Shaping an Antibody Interface Against Initiation Factor IF-1

The starting design is an antibody Fv modelled against translation initiation factor IF-1 from Thermus thermophilus. Its VH and VL domains close around one target loop and reach onto nearby strands and the N-terminal region.

Target sequence: MAKEKDTIRTEGVVTEALPNATFRVKLDSGPEILAYISGKMRMHYIRILPGDRVVVEITPYDPTRGRIVYRK

Starting design: VH: QVQLVQSGAEVKKPGASVKVSCKASGYISPYAPSNWMRQAPGQGLEWMGWITSLVNATTYADKFQGRVTFTLDTSISTAYMELSRLRSDDTAVYYCARIFLLGGKLKSYWGQGTLVTVSS VL: DVVMTQSPLSLPVTLGQPASISCRSSQSLLFDDGKDRLHWYLQKPGQSPQLLIYLASNRESGVPDRFSGSGSGTDFTLKISRVEAEDVGVYYCMQTFSIRSTFGQGTKLEIK

Backbone model:
């Protein structure tokens, strides 16, 4: 409950896959950030490829990083 | 090196509005959030909210919802805070601050503060 | 909102003696990267707040090593090993775990 209210979700497109389940994501708002795949998605073996549209959780206090929580 | 410079002190009557500006000298990422705080005389710091262009989002503390508006002019590296329907207990020093993580460290830049006095 | 509770609120100290300030949060501030989103600021008389400690235990550049931060989760401590005259002011803990940040009430440190 608190964790859903404590993040901002936004969308972007994966531009690059990096080691250790990290990715570059171009946000629809313009900037490119470094994103990590969520533990749930890792547990379910969700694969993320360049070109995929994703939902990313961000916090304003860490503007260069986010967490991928959903692949569209 | 990086400084946040706020607009000068203001004296207002109850019911008026005030708009405080906060201009960055030097480079700070335009996606870093602009926070606003205030501090009434002899009192502690109170967070009012933030605005970010990272996702074009703004969050206000509940106490100020409906009375405060944050805006950005990224072309001149300036954030604004406008507080409306002023009352005497809005008398405070208002601060802007850019507070964000970069490279595992917290960057924390604060303006000099703007005294807003609300009196009859 | 996350409530931040500082103690003591007033801290008179003799020069050269240690000081300790507690900050407790109403929920864990530990992020999934293993780092607590808890920071300590000092506001000297007539000045804007300045960062002392970030992410619970990391000293900001230029801050004397007599300042240290510790704790995790909900309980945090700022320690000054030997108080100097320049340490006078109000100390605040601040959380940035939530998108809605909050400060502790402040601890006013004074020299006896």
């Amino acid at each position: 409950m608190a964790k859903e209210k404590d993040t901002i979700r936004t969308e972007g497109v994966v531009t690059e896959a990096l080691p250790n389940a990290t990715f570059r994501v171009k946000l629809d708002s313009g900037p490119e950030i470094l994103a990590y795949i969520s533990g749930k998605m890792r547990m379910h073996y969700i694969r993320i490829l360049p070109g995929d549209r994703v939902v990313v959780e961000i916090t304003p206090y860490d503007p260069t990083r986010g967490r991928i929580v959903y692949r569209k | 090196q990086v400084q946040l410079v706020q607009s000068g002190a203001e004296v207002k009557k109850p019911g008026a509005s005030v708009k405080v500006s906060c201009k960055a000298s030097g480079y700070i990422s335009p996606y870093a959030p602009s926070n606003w705080m205030r501090q009434a005389p002899g009192q502690g710091l109170e967070w009012m909210g933030w605005i970010t262009s990272l996702v074009n989002a703004t969050t206000y503390a509940d106490k100020f919802q409906g009375r405060v508006t944050f805006t950005l002019d990224t072309s001149i590296s300036t954030a604004y805070m406008e507080l409306s329907r002023l009352r005497s207990d809005d008398t405070a020093v208002y601060y802007c601050a850019r507070i964000f993580l970069l490279g595992g460290k917290l960057k924390s830049y604060w303006g000099q503060g703007t005294l807003v006095t609300v009196s009859s | 909102d996350v409530v931040m509770t500082q103690s003591p609120l007033s801290l008179p100290v003799t020069l050269g003696q240690p000081a300790s300030i507690s900050c407790r949060s109403s929920q864990s501030l530990l992020f999934d990267d293993g780092k607590d989103r808890l920071h300590w600021y000092l506001q000297k008389p007539g000045q804007s707040p300045q960062l002392l400690i970030y992410l619970a235990s990391n000293r900001e550049s230029g801050v004397p090593d007599r300042f240290s931060g510790s704790g995790s989760g909900t309980d945090f401590t700022l320690k000054i090993s030997r108080v100097e005259a320049e340490d006078v002011g109000v100390y605040y803990c601040m959380q940035t775990f939530s998108i809605r940040s909050t400060f502790g009430q402040g601890t006013k440190l004074e020299i006896k």

All structures and outcomes here are computed predictions, with no experimental test behind them. Numbering is sequential along each chain; binder residues are marked VH or VL, and unmarked residues belong to the target.

Target Tyr61 is the hub. It hydrogen-bonds with VH Asn35 and VL Ser101, pairs backbones with VH Leu101, and rests against VH Ile99 and VL Thr96. Beside it, Pro60 meets VH Pro33, VH Trp50 and VL Ile99, while Pro63 meets VH Phe100. VH Leu54 and VH Val55 cover a largely nonpolar patch around Ile58. Each variant is built from and compared with the best design so far, the incumbent.

The first variant combines VH Val55Met with VL Ser101Leu. The valine touches Ile8, Thr10 and Ile58, and the serine bonds to Tyr61. The modelled interaction gets far weaker, and both substitutions are dropped. Methionine loses Ile58, while leucine touches Tyr61 without a hydrogen bond. Either larger side chain may fit poorly, but their effects cannot be separated.

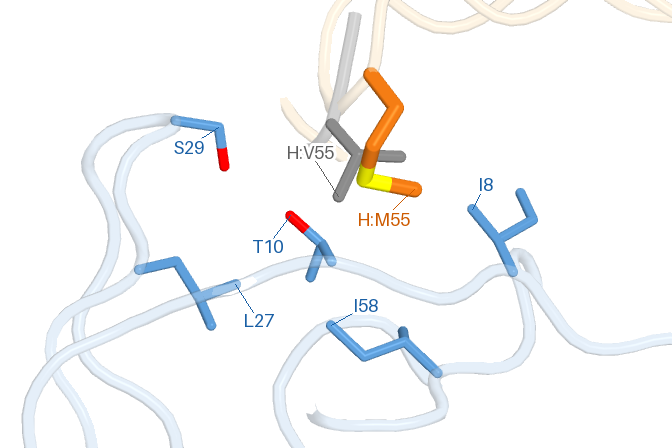
VH Val55Met near target Ile8, Thr10 and Ile58, with the old side chain gray, the new one orange and target residues blue. Each close-up shows one of several predicted models, with close polar atoms joined by dashes; the text goes by what most predictions agree on, which may be fewer bonds.

VH Ser53Thr alters a CDR-H2 residue with no lasting target contact. The modelled interface is about as good as before, so the incumbent stays. Threonine also makes no lasting contact, and small rearrangements elsewhere appear to cancel.

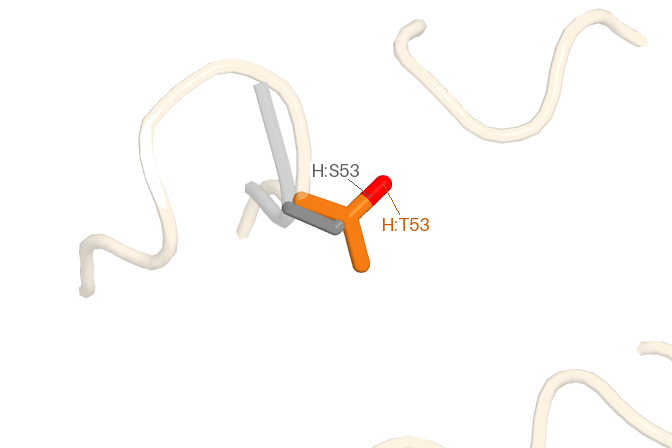
VH Ser53Thr, with no target residue near enough to draw.

VH Ser29Phe and VH Ala32Gly come together in CDR-H1, where the serine has no regular partner and the alanine grazes Pro63. By the model, this variant is more likely to bind, and it becomes the incumbent. Phenylalanine lies against Pro63 and Thr64, glycine still grazes Pro63, and Tyr61 gains a hydrogen bond from VH Trp47. An aromatic ring covering a proline plausibly helps, although the pair alone cannot assign credit.

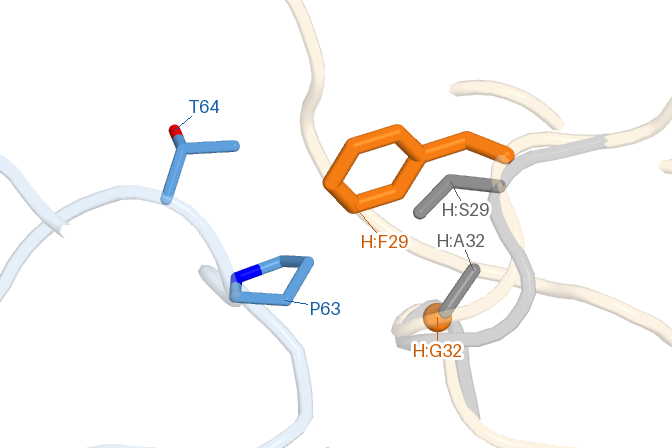
VH Ser29Phe and VH Ala32Gly beside target Pro63 and Thr64.

VL Ile99Ser replaces a CDR-L3 side chain that touches Asp6, Thr7 and Pro60. The modelled interaction probably gets weaker, and isoleucine is retained. Serine keeps Pro60 and hydrogen-bonds to the backbone of Lys5 and Asp6, but loses Thr7. Such bonds compete with water and may not repay the lost nonpolar packing.

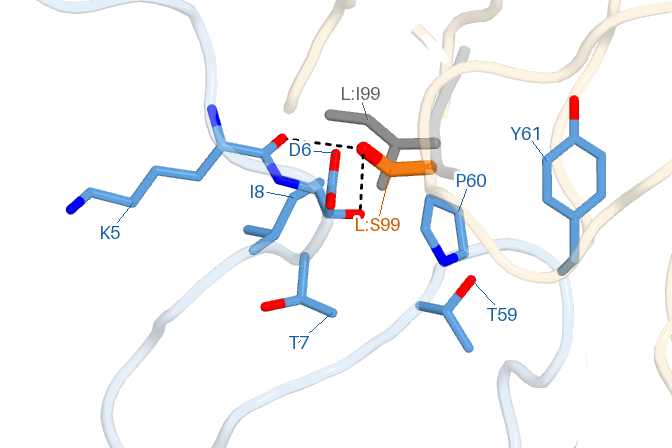
VL Ile99Ser among target Lys5, Asp6, Thr7 and Pro60.

VH Phe100Met is paired with VL Thr96Met. The phenylalanine now contacts both Tyr61 and Pro63, and the threonine contacts Tyr61. The modelled interface deteriorates, so neither is kept. VL Met96 still reaches Tyr61, but VH Met100 holds only Pro63. Losing aromatic packing on the tyrosine is one possible cause, and crowding by VL Met96 is another.

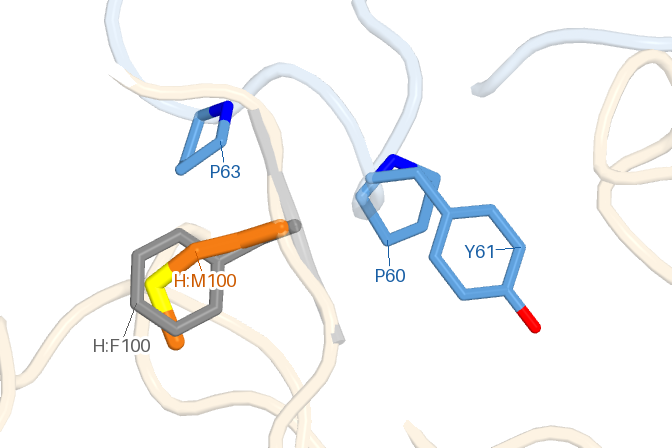
VH Phe100Met beside target Pro60, Tyr61 and Pro63.

VH Phe29Ser removes the ring lying on Pro63 and Thr64 while leaving VH Gly32 in place. This variant is less likely to bind, by the model, and the incumbent stands. Serine holds neither partner, and a new salt bridge from VL Asp33 to Arg65 does not compensate. The single reversion shows that phenylalanine itself contributes, presumably by burying that part of the loop.

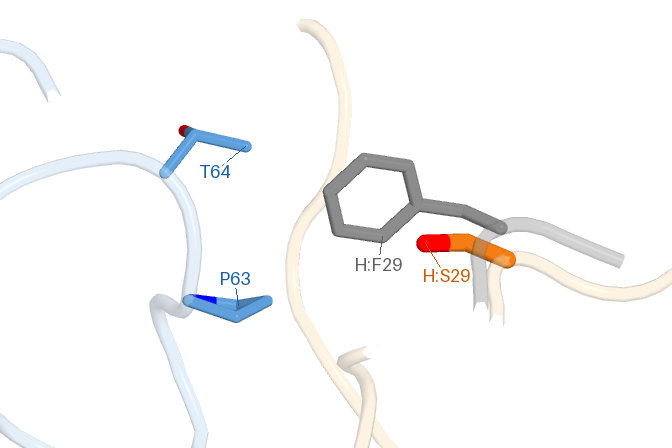
VH Phe29Ser beside target Pro63 and Thr64.

VL Ser101Ile changes a residue that both touches and hydrogen-bonds to Tyr61. The modelled interaction is essentially unchanged, and serine stays. Isoleucine keeps the packing without the bond; elsewhere, VH Trp47 loses its bond to Tyr61 and VL Asp32 gains a salt bridge to Arg67. The serine's bond thus seems dispensable, and its loss alone is unlikely to explain the first variant.

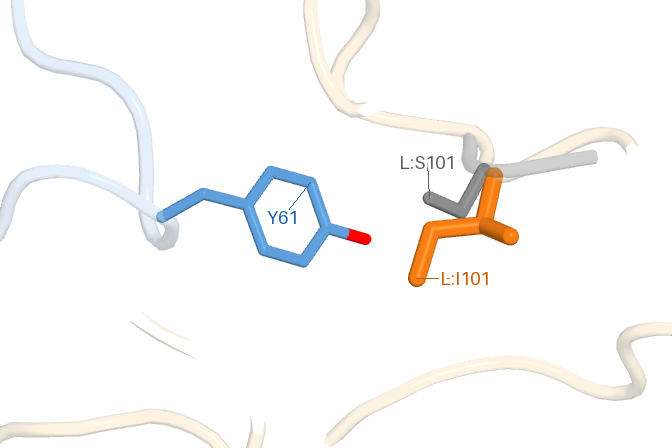
VL Ser101Ile beside target Tyr61.

VL Gln27Lys puts a positive charge at a CDR-L1 position that lacks a steady partner. The modelled interaction gets slightly stronger, and the substitution is carried forward. Lysine forms a salt bridge with Asp6, so charge pairing is the likely source of the gain.

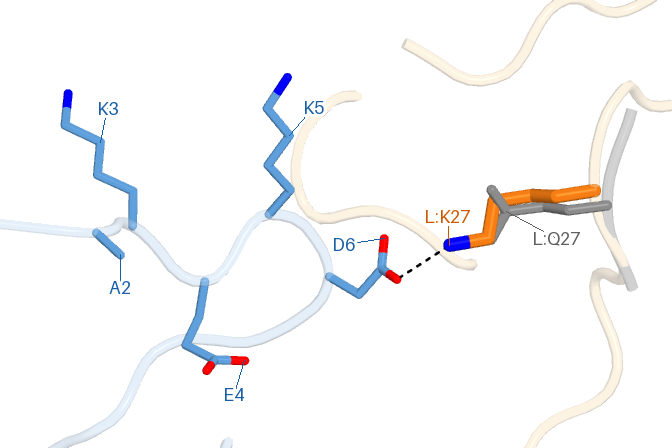
VL Gln27Lys near target Glu4, Lys5 and Asp6.

VH Ser53Thr returns alongside VL Phe31His. The serine has no persistent contact, while the phenylalanine leans on Thr59. The modelled interface improves slightly, and both enter the incumbent. Neither new residue contacts the target consistently, so the contacts leave the gain unexplained. The earlier neutral result for threonine hints at histidine, but came from a different background.

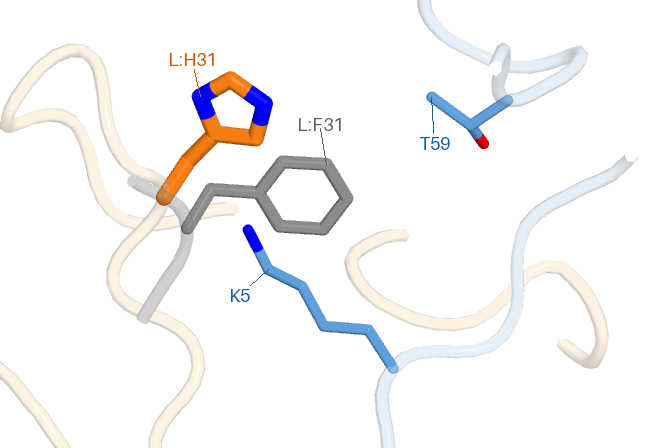
VL Phe31His near target Lys5 and Thr59.

VH Gly32Ile adds a branched side chain where glycine only brushes Pro63. The model makes this variant far less likely to bind, and glycine remains. Isoleucine finds no stable partner, VH Phe29 loses Pro63, and VH Pro33 and VH Trp50 lose Tyr61. The extra bulk probably distorts CDR-H1 and displaces its neighbours.

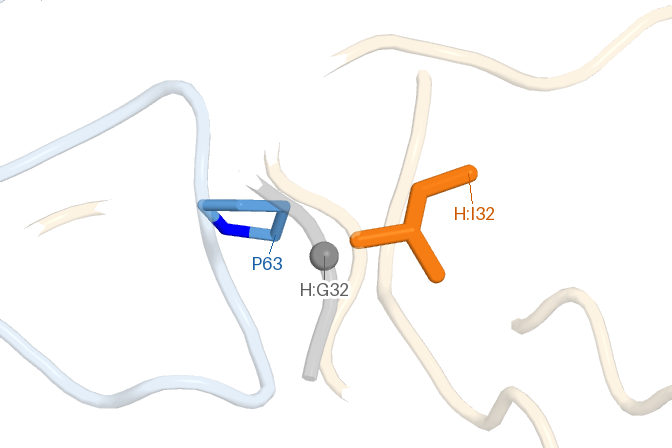
VH Gly32Ile near target Pro63.

VH Thr53Gln lengthens a side chain with no steady hold on the target. The modelled interaction gets weaker, so threonine is kept. Glutamine gains no partner, and VH Val55 loses Thr10, which suggests an indirect shift in CDR-H2.

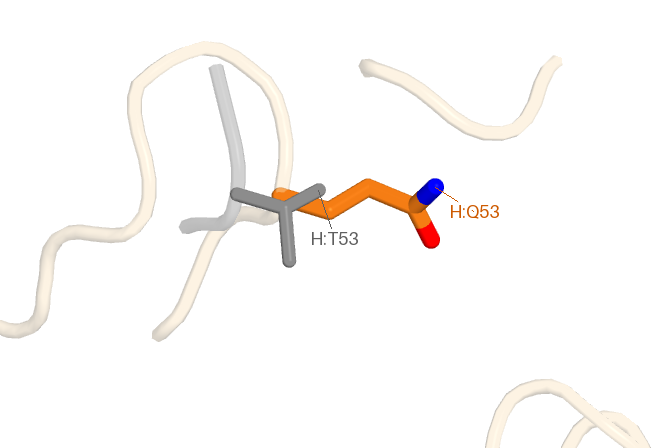
VH Thr53Gln, with no target residue close enough to show.

VH Ser34Ala removes a hydroxyl from a CDR-H1 residue without a regular target contact. A slight improvement in the modelled interface makes this the incumbent. Alanine has no regular contact either, so the contacts offer no explanation; an effect on loop shape is possible.

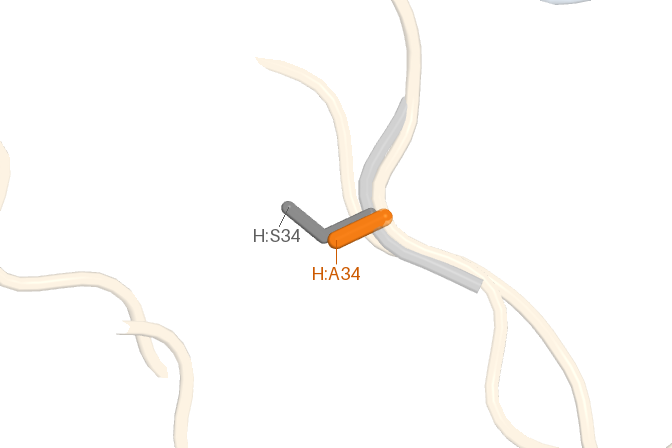
VH Ser34Ala, with no target residue within drawing range.

VH Pro33Trp exchanges the compact ring against Pro60 and Tyr61 for a larger one. The modelled interface deteriorates, and proline stays. Tryptophan keeps both partners, but despite some gains nearby, VH Phe29 loses Pro63 and Thr64, and VH Leu54 loses Leu27. The large ring seems to fit at its neighbours' expense.

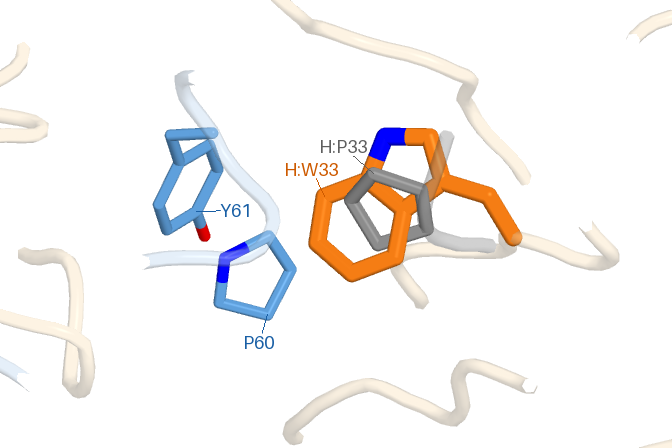
VH Pro33Trp beside target Pro60 and Tyr61.

VH Asn35Phe is combined with VH Leu54Val. The asparagine hydrogen-bonds to Tyr61; the leucine touches Leu27, Ile58 and Pro63 and makes a backbone hydrogen bond to Ser29. The modelled interaction gets much weaker, and the incumbent is retained. Phenylalanine touches Tyr61 without bonding, and that tyrosine loses its contacts with VH Pro33, VH Trp47 and VH Trp50. Valine no longer reaches Leu27. A crowded tyrosine pocket and thinner nonpolar cover may both contribute.

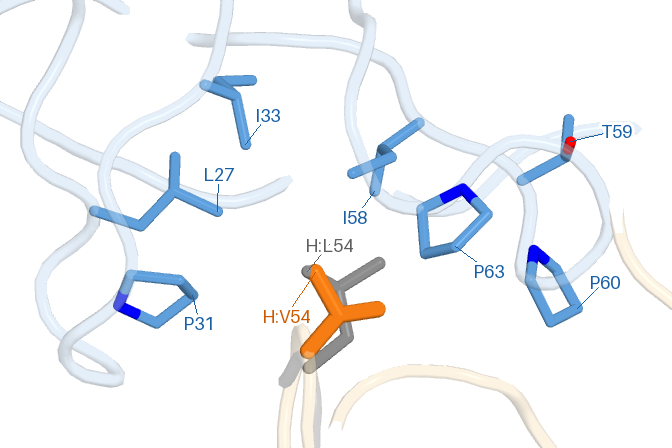
VH Leu54Val among target Leu27, Ile58 and Pro63.

The best design overall carries VH Ser29Phe, VH Ala32Gly, VH Ser34Ala, VH Ser53Thr, VL Gln27Lys and VL Phe31His. By the model it is far more likely to bind than the start, and its interface is predicted with confidence.

Final design: VH: QVQLVQSGAEVKKPGASVKVSCKASGYIFPYGPANWMRQAPGQGLEWMGWITTLVNATTYADKFQGRVTFTLDTSISTAYMELSRLRSDDTAVYYCARIFLLGGKLKSYWGQGTLVTVSS VL: DVVMTQSPLSLPVTLGQPASISCRSSKSLLHDDGKDRLHWYLQKPGQSPQLLIYLASNRESGVPDRFSGSGSGTDFTLKISRVEAEDVGVYYCMQTFSIRSTFGQGTKLEIK

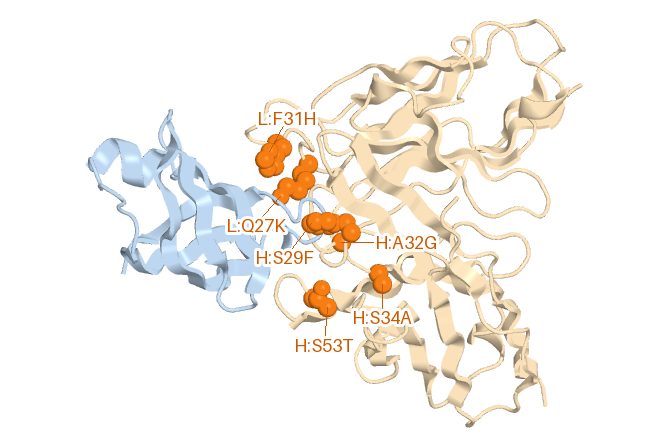
The final complex, with the target pale blue, the binder pale orange and side chains that differ from the start as orange spheres.

The predictions favor a binder that closely encloses the target loop from Pro60 to Thr64. Tyr61 is best served by hydrogen bonds from VH Asn35, VH Trp47 and the VH Leu101 backbone, with packing from compact VH Pro33 and aromatic VH Trp50 and VH Phe100. An aromatic ring at VH position 29 covers Pro63 and Thr64. Around this core, the model prefers aliphatic VH Leu54 and VH Val55 on the Ile58 patch, a positive charge at VL position 27 facing Asp6, and probably a nonpolar side chain at VL position 99. It disfavors added bulk at VH positions 32, 33 and 53, and possibly 35 and 55, where a larger residue tends to cost contacts already in place.